# A minibinder for a Parcubacteria ribosomal subunit interface protein

A proline sits near the start of a helix in the target, a ribosomal subunit interface protein from the Parcubacteria group. Valine and phenylalanine follow it along the helix, with an arginine and an aspartate nearby. A helical minibinder of 90 residues faced this surface.

Target sequence, possibly one domain of the protein: MKIDIFAKNLELTNPIGVFIDNKIGGLAKLFRSDEIIKVKVEIARTTKHHRNGDVYHAEGNLNIDGKLVRAEADDSDIRIAITKVKDALQVEIKKFKEKKKDRARQSKE

Starting binder: MSISEIAREFLREMLIAYKKGNLEAQQDLLHDMYQVLKKALKNGEYTKKLKEYEKDLKSYAEYVENEKDDEKKEKAFKKAIEVVKKIVAQ

Computed backbone of the complex, before any changes:
């Protein structure tokens, strides 16, 4: 799995980059070892702030067989925002795989 | 970037997570620091001292992941901070 990270309005430190690689990279388990999967991750500090500090935005865009699987989340903790994205991507990947199985079964009929 | 330089960035974030009592960040930072050190040792930044630090961080990371008592977690994390300071001083 190849992960490209873009940061807007915040510093992409090594700890944050490593966290993204480990959390998002863990999704590689959902794919065969011969599959080449590319994920684009964007993290940002939003221009909207709230009473007690910054709000962070994370989003992930994953291309499977030419189809885009996308998730995003906001949180006051950047690591929580990234984890929410990982969890949402996992759900969407599983949905995509189930739909692919259903189409293959239907095309045989 | 050297393991000392990377560890310095981790140390800064670990100290913040400790001061704030952010247990989830503490666990994540410790796990990731261990993984980075493990990778650096495999990629040729090996010393006997760094291998000893890697074993210590592995033990603290596993402890924090499995311990349910928040105070015990934070105590282990503080000990891990001292190990990371030694890595920075390399």
């Amino acid at each position: 799995m190849k992960i490209d990270i873009f940061a807007k309005n915040l510093e992409l430190t090594n700890p944050i980059g490593v966290f993204i690689d480990n959390k998002i990279g863990g999704l590689a388990k959902l794919f065969r070892s011969d599959e080449i999967i590319k994920v684009k991750v964007e993290i940002a500090r939003t221009t909207k702030h709230h009473r007690n500090g910054d709000v962070y935005h994370a989003e992930g865009n994953l291309n499977i067989d030419g189809k885009l699987v996308r998730a995003e989340a906001d949180d006051s903790d950047i690591r929580i925002a990234i984890t929410k994205v990982k969890d949402a991507l996992q759900v969407e990947i599983k949905k995509f795989k189930e739909k692919k199985k259903d189409r293959a079964r239907q095309s045989k009929e | 970037m050297s393991i000392s330089e990377i560890a310095r960035e981790f140390l800064r974030e670990m100290l913040i997570a400790y001061k704030k009592g952010n247990l989830e960040a503490q666990q994540d930072l410790l796990h990731d620091m261990y993984q980075v050190l493990k990778k650096a040792l495999k990629n040729g930044e090996y010393t006997k001292k760094l291998k000893e630090y890697e074993k210590d961080l592995k033990s603290y990371a596993e402890y924090v992941e499995n311990e349910k008592d928040d105070e015990k977690k934070e105590k282990a994390f503080k000990k891990a901070i001292e190990v990371v300071k030694k890595i920075v001083a390399q």

All structures here were computed, and every gain, loss or tie in binding is likewise an estimate, with nothing measured. Each design carried a pair of substitutions and was compared with the current lead, initially the starting binder.

## The edge of the interface and the second helix

When M1->S and H31->N were applied, predicted binding stayed about the same. The binder's M1 had only grazed target N14, and its H31 had only grazed target N22. Neither replacement made a lasting contact, which suggested that these peripheral side chains contributed little. The starting binder remained the current lead.

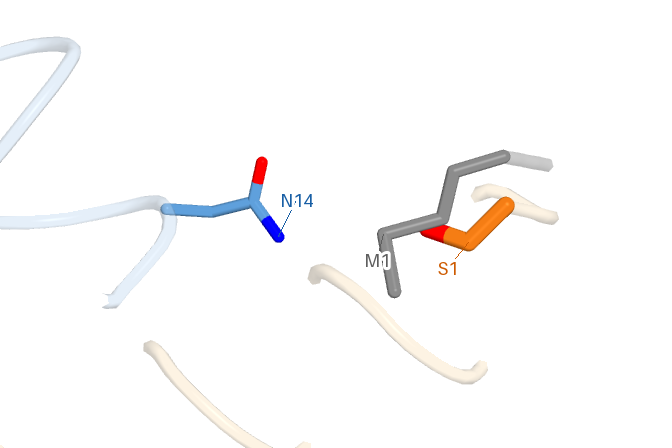
M1->S near target N14, with the old side chain in gray, the new one in orange and target residues in blue. Here and below, any dashes link polar atoms that lie close in one sampled model; the text goes by what most predictions agree on, which may be fewer bonds.

All told, the L29->V and V36->L design was predicted to bind much more weakly, and it had no reliable placement on the target. In the binder's second helix, L29 had rested against target R79 and V36 against target V18. Valine has less reach than leucine and suits a helix less well, so the pair may have opened a gap at one position while crowding the other.

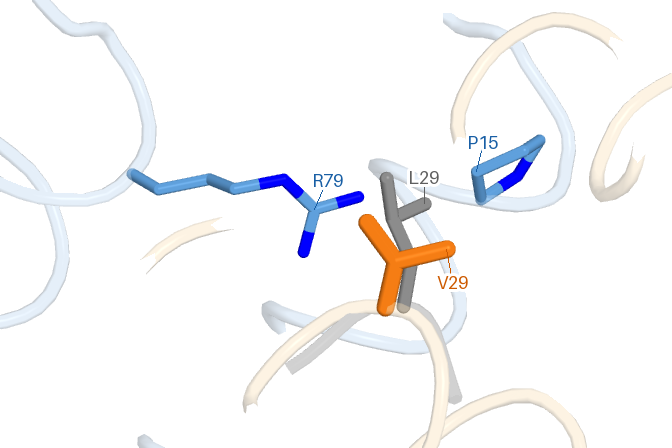
L29->V with target P15 and R79.

As far as predicted binding went, M1->F with I6->P was detrimental. Binder F1 found no stable contact, and P6 only brushed target N14, against which I6 had packed. Proline also lacks the backbone NH needed for helical hydrogen bonding, so it may have disturbed the first helix.

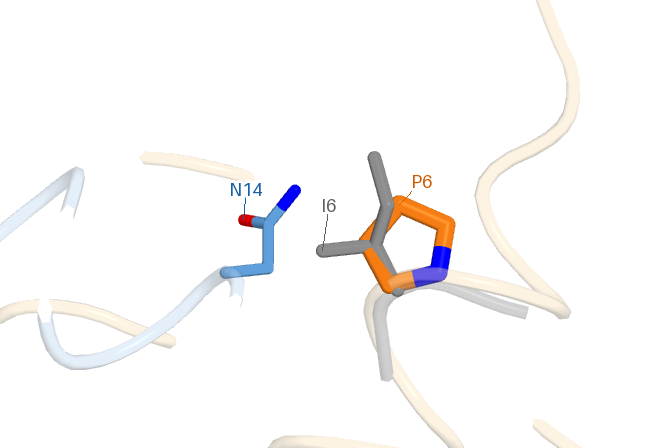
I6->P beside target N14.

With D28->S and D32->Y, modelled engagement faded sharply, leaving no dependable pose. Binder D28 had lain against target F19, while D32 had packed on target V18 and hydrogen-bonded to target N22. Serine offers less surface, and tyrosine may have been too bulky where the helices met.

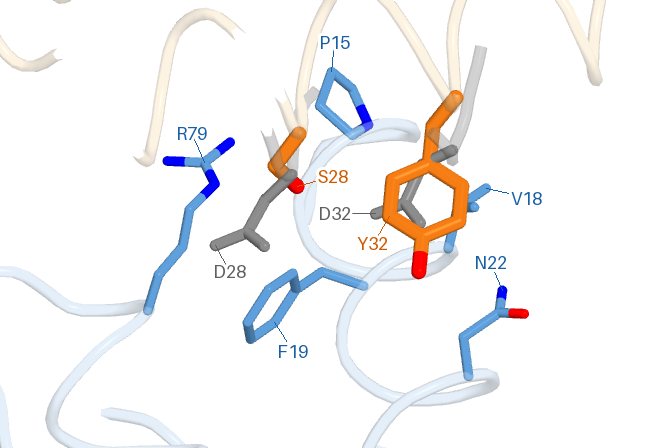
D32->Y and D28->S with target P15, V18, F19, N22 and R79.

## Around the target's proline and arginine

For E13->D with D32->R, the computed effect on binding was strongly unfavorable, and the complex could not be placed with confidence. Binder E13 had packed on target P15, hydrogen-bonded to target T13 and formed a salt bridge with target R79. Aspartate keeps the charge but may fall short of those partners. Arginine meanwhile put a long, positive side chain at binder position 32, facing target V18 and N22, so either change could have been responsible.

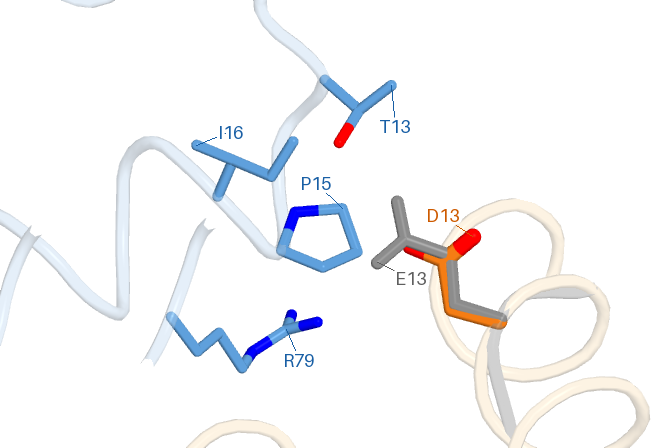
E13->D laid onto the earlier design's pose, with target T13, P15, I16 and R79.

When E9->D and F10->V were introduced, predicted binding fell steeply and no trustworthy pose emerged. Binder E9 had hydrogen-bonded to target N14, including its backbone, and F10 had covered target P15 and V18. Both replacements were shorter. Valine in particular could hardly supply the broad nonpolar face that an aromatic ring offers a proline.

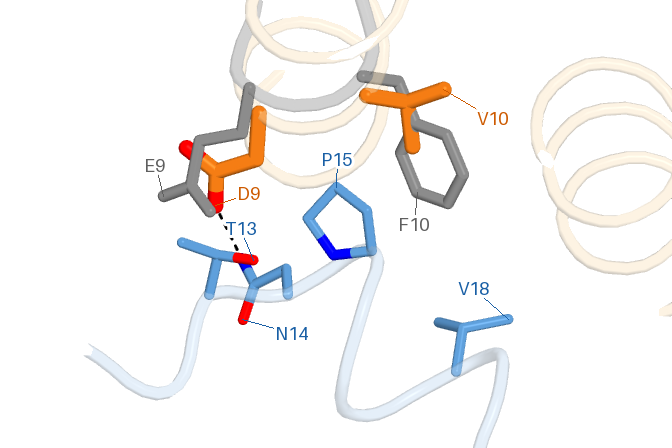
E9->D and F10->V with target T13, N14, P15 and V18.

Overall, the A25->I and L29->F design was predicted to bind more strongly, and it became the current lead. Binder A25 had made no lasting contact, whereas I25 reached target F19 and R79. Binder F29 kept leucine's contact with R79 and added target P15 and F19. The larger side chains plausibly filled space between the two rings and the arginine's aliphatic stem, although their separate contributions were unknown.

The polar contacts shifted too. Binder K20 formed a salt bridge with target D77, at the price of approaching the positive R79, and binder E24 paired with target K23. Hydrogen bonds from binder E13 to target T13 and from binder N22 to target D77 disappeared.

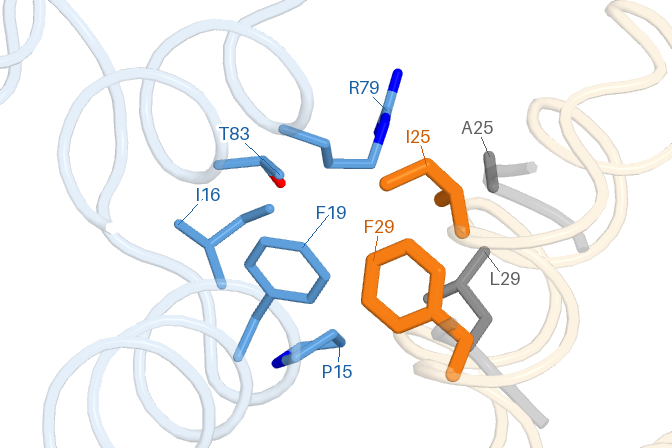
L29->F and A25->I with target P15, I16, F19, R79 and T83.

In terms of expected binding, F10->M with E24->M was highly detrimental, and the model gave no reliable pose. In the current lead, binder F10 had packed on target P15 and E24 had paired with target K23. Methionine is hydrophobic, but it could replace neither the flat, rigid ring nor the negative charge.

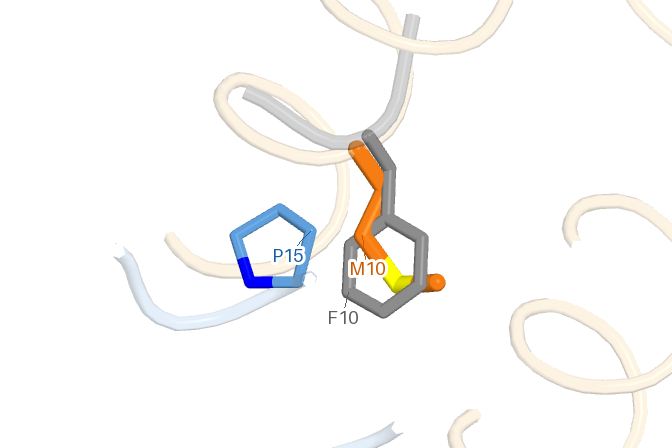
F10->M beside target P15.

## Along the target's helix

With L30->A and D32->G, modelled engagement intensified greatly, and this design became the current lead. Binder position 30 made no steady target contact before or after. G32 only skimmed target V18 and N22, giving up aspartate's packing and hydrogen bond, while binder Q35 took over hydrogen bonding to that asparagine. Binder K20 was no longer close to target R79, though I25 lost its packing on target F19 and V36 its packing on target V18.

The contacts alone did not explain so large a gain. Removing the aspartate may have relieved crowding or the cost of holding a charge against valine, but L30->A could also have altered how the binder's own helices packed.

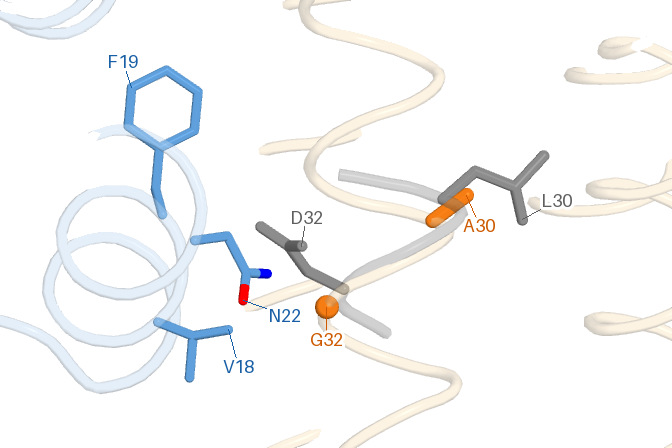
D32->G and L30->A with target V18, F19 and N22.

For F29->M with G32->V, the predicted effect on binding was very unfavorable. Binder M29 barely reached target P15, F19 and R79, all of which the phenyl ring had packed against. V32 did pack on target V18 and N22, and binder I25 and V36 regained their lost contacts. However, binder I6 lost target N14 and F10 lost target V18. Added bulk at position 32 may have shifted the binder just as it lost the ring at position 29.

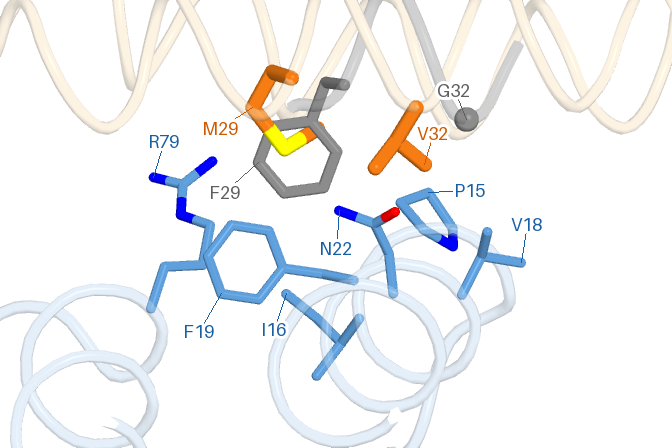
F29->M and G32->V with target P15, I16, V18, F19, N22 and R79.

## The flanks of the nonpolar patch

When I6->T and E13->P were applied, predicted binding weakened drastically, with no convincing pose. Threonine offered less nonpolar surface where binder I6 had met target N14. Proline removed the charge with which binder E13 had paired with target R79, and it probably distorted the first helix right beside target P15.

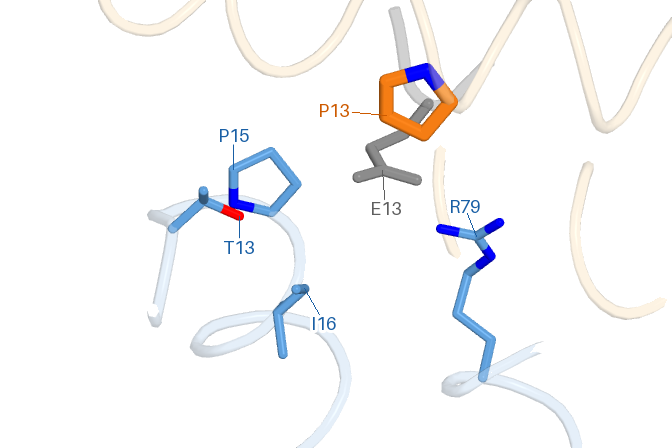
E13->P with target T13, P15, I16 and R79.

Taken together, M1->H and I25->E gave a design expected to bind far more weakly. Binder H1 grazed target N14 much as methionine had. E25 still packed on target R79, but it brought a negative charge close to target D77, and binder K20 again approached R79. Repulsion was a plausible cause: an acid placed beside an arginine also has to suit that arginine's neighbors.

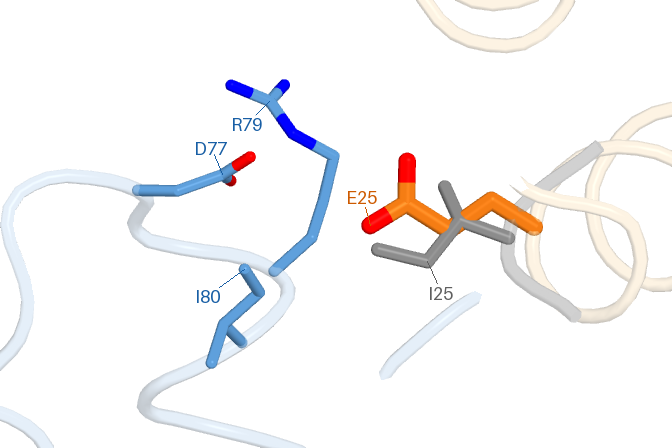
I25->E with target D77, R79 and I80.

As for predicted binding, F10->Q with I25->Y was severely detrimental, and the pose became uncertain. Glutamine put a polar amide where binder F10 had covered target P15 and V18. Tyrosine put a large ring where binder I25 had fitted against target R79. Lost nonpolar packing, crowding or both could have accounted for the result.

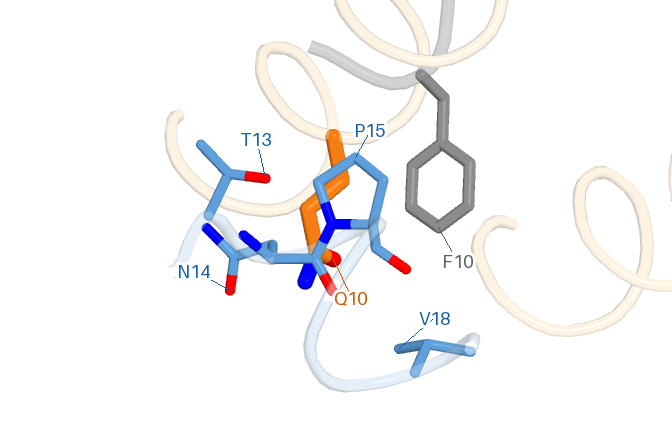
F10->Q laid onto the earlier design's pose, with target T13, N14, P15 and V18.

## The first helix and its neighbors

With I6->L and E9->M, modelled engagement remained about steady, and the current lead was kept. Binder L6 packed on target N14 as isoleucine had. M9 gave up glutamate's hydrogen bonds to N14, but it kept target P15, added packing on target T13 and removed a like-charge approach to target E11. These changes may have offset each other, and the hydrogen bonds appeared dispensable in this combination.

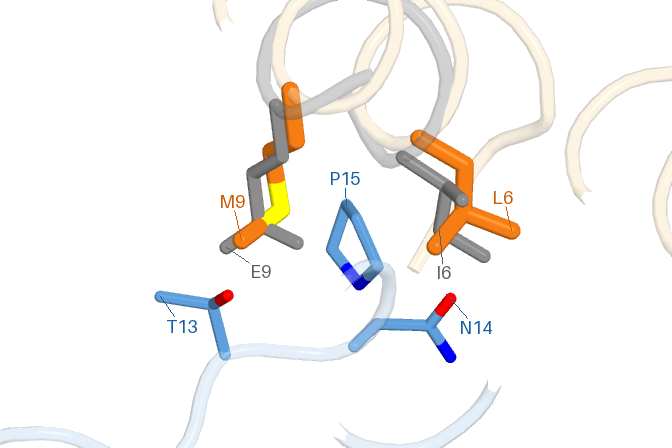
E9->M and I6->L with target T13, N14 and P15.

For M1->I with E13->K, the computed effect on binding was heavily unfavorable, and no reliable pose remained. Binder M1 had scarcely touched target N14, so the charge reversal was the likelier cause. Lysine placed a positive group where binder E13 had formed its salt bridge with target R79.

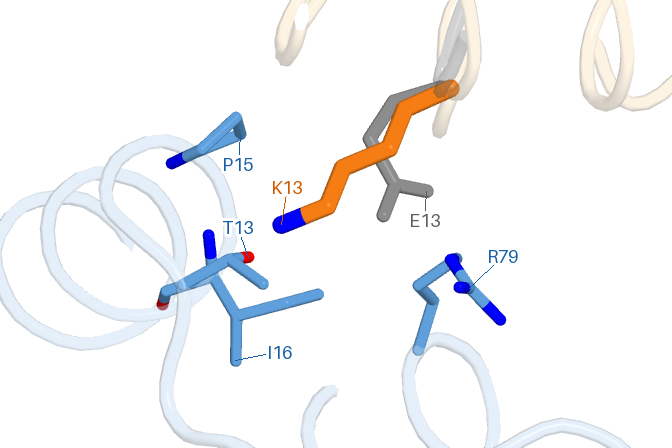
E13->K laid onto the earlier design's pose, with target T13, P15, I16 and R79.

When I6->V and E13->Q were made, predicted binding weakened. Binder V6 still packed on target N14 and Q13 on target P15, but the salt bridge to target R79 was gone and binder K20 lay close to that arginine. Glutamine has nearly the shape of glutamate, which suggested that the charge itself mattered, though the smaller valine may have contributed.

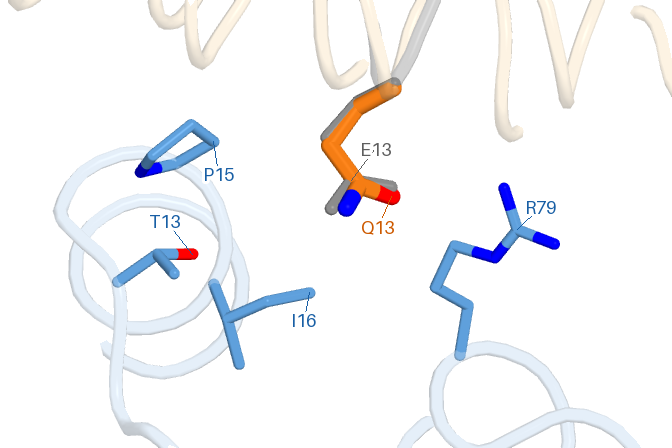
E13->Q with target T13, P15, I16 and R79.

On the whole, the E9->S and G32->F design was predicted to bind much more weakly. Binder S9 kept target P15 but lost the hydrogen bonds to target N14. F32 packed widely, on target V18, F19, N22 and K23, yet binder I6 lost N14, Q35 lost its hydrogen bond to target N22, and K20 approached target R79. The ring may have propped the binder out of position despite its added contacts.

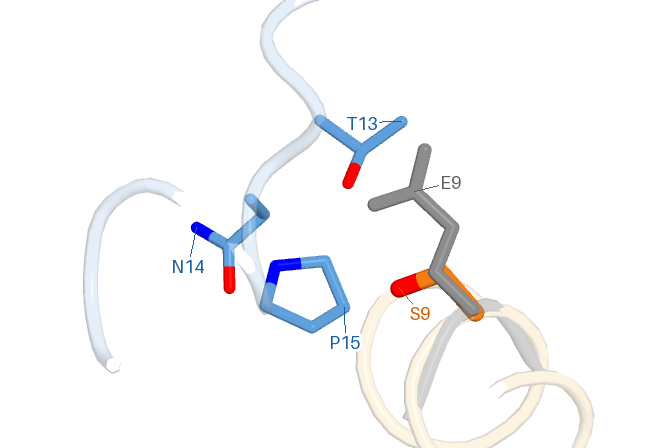
E9->S with target T13, N14 and P15.

## What this target wants from a binder

The best design overall carried A25->I, L29->F, L30->A and D32->G. It had a confidently modelled interface and was predicted to bind far better than the starting binder.

Final binder: MSISEIAREFLREMLIAYKKGNLEIQQDFAHGMYQVLKKALKNGEYTKKLKEYEKDLKSYAEYVENEKDDEKKEKAFKKAIEVVKKIVAQ

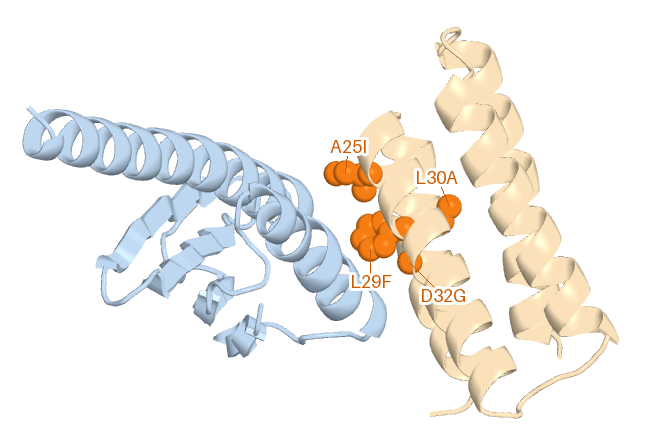
The whole final complex, with the target in pale blue, the binder in pale orange and the side chains that differ from the start as orange spheres.

The predictions favored aromatic rings around target P15, with binder F10 also covering V18 and binder F29 reaching F19 and R79. Beside them, they favored a medium-sized nonpolar residue, binder I25, against R79, and glutamate at binder position 13 to pair with that arginine's charge. At binder position 32, facing target V18 and N22, they favored glycine, which was tested together with alanine at position 30. Since all substitutions came in pairs, these individual preferences remain inferences.

At the rim of the final model, binder K20 paired with target D77, binder E24 and D28 paired with target K23, and binder Q35 hydrogen-bonded to target N22. Binder positions 1 and 31 looked permissive, and leucine at 6 with methionine at 9 was tolerated.

The predictions argued against proline in the first helix, replacing either binder phenylalanine, and shortening, neutralizing or reversing the acid at position 13. They also disfavored an acid at position 25 near target D77 and added bulk at position 32, even when that bulk made new contacts.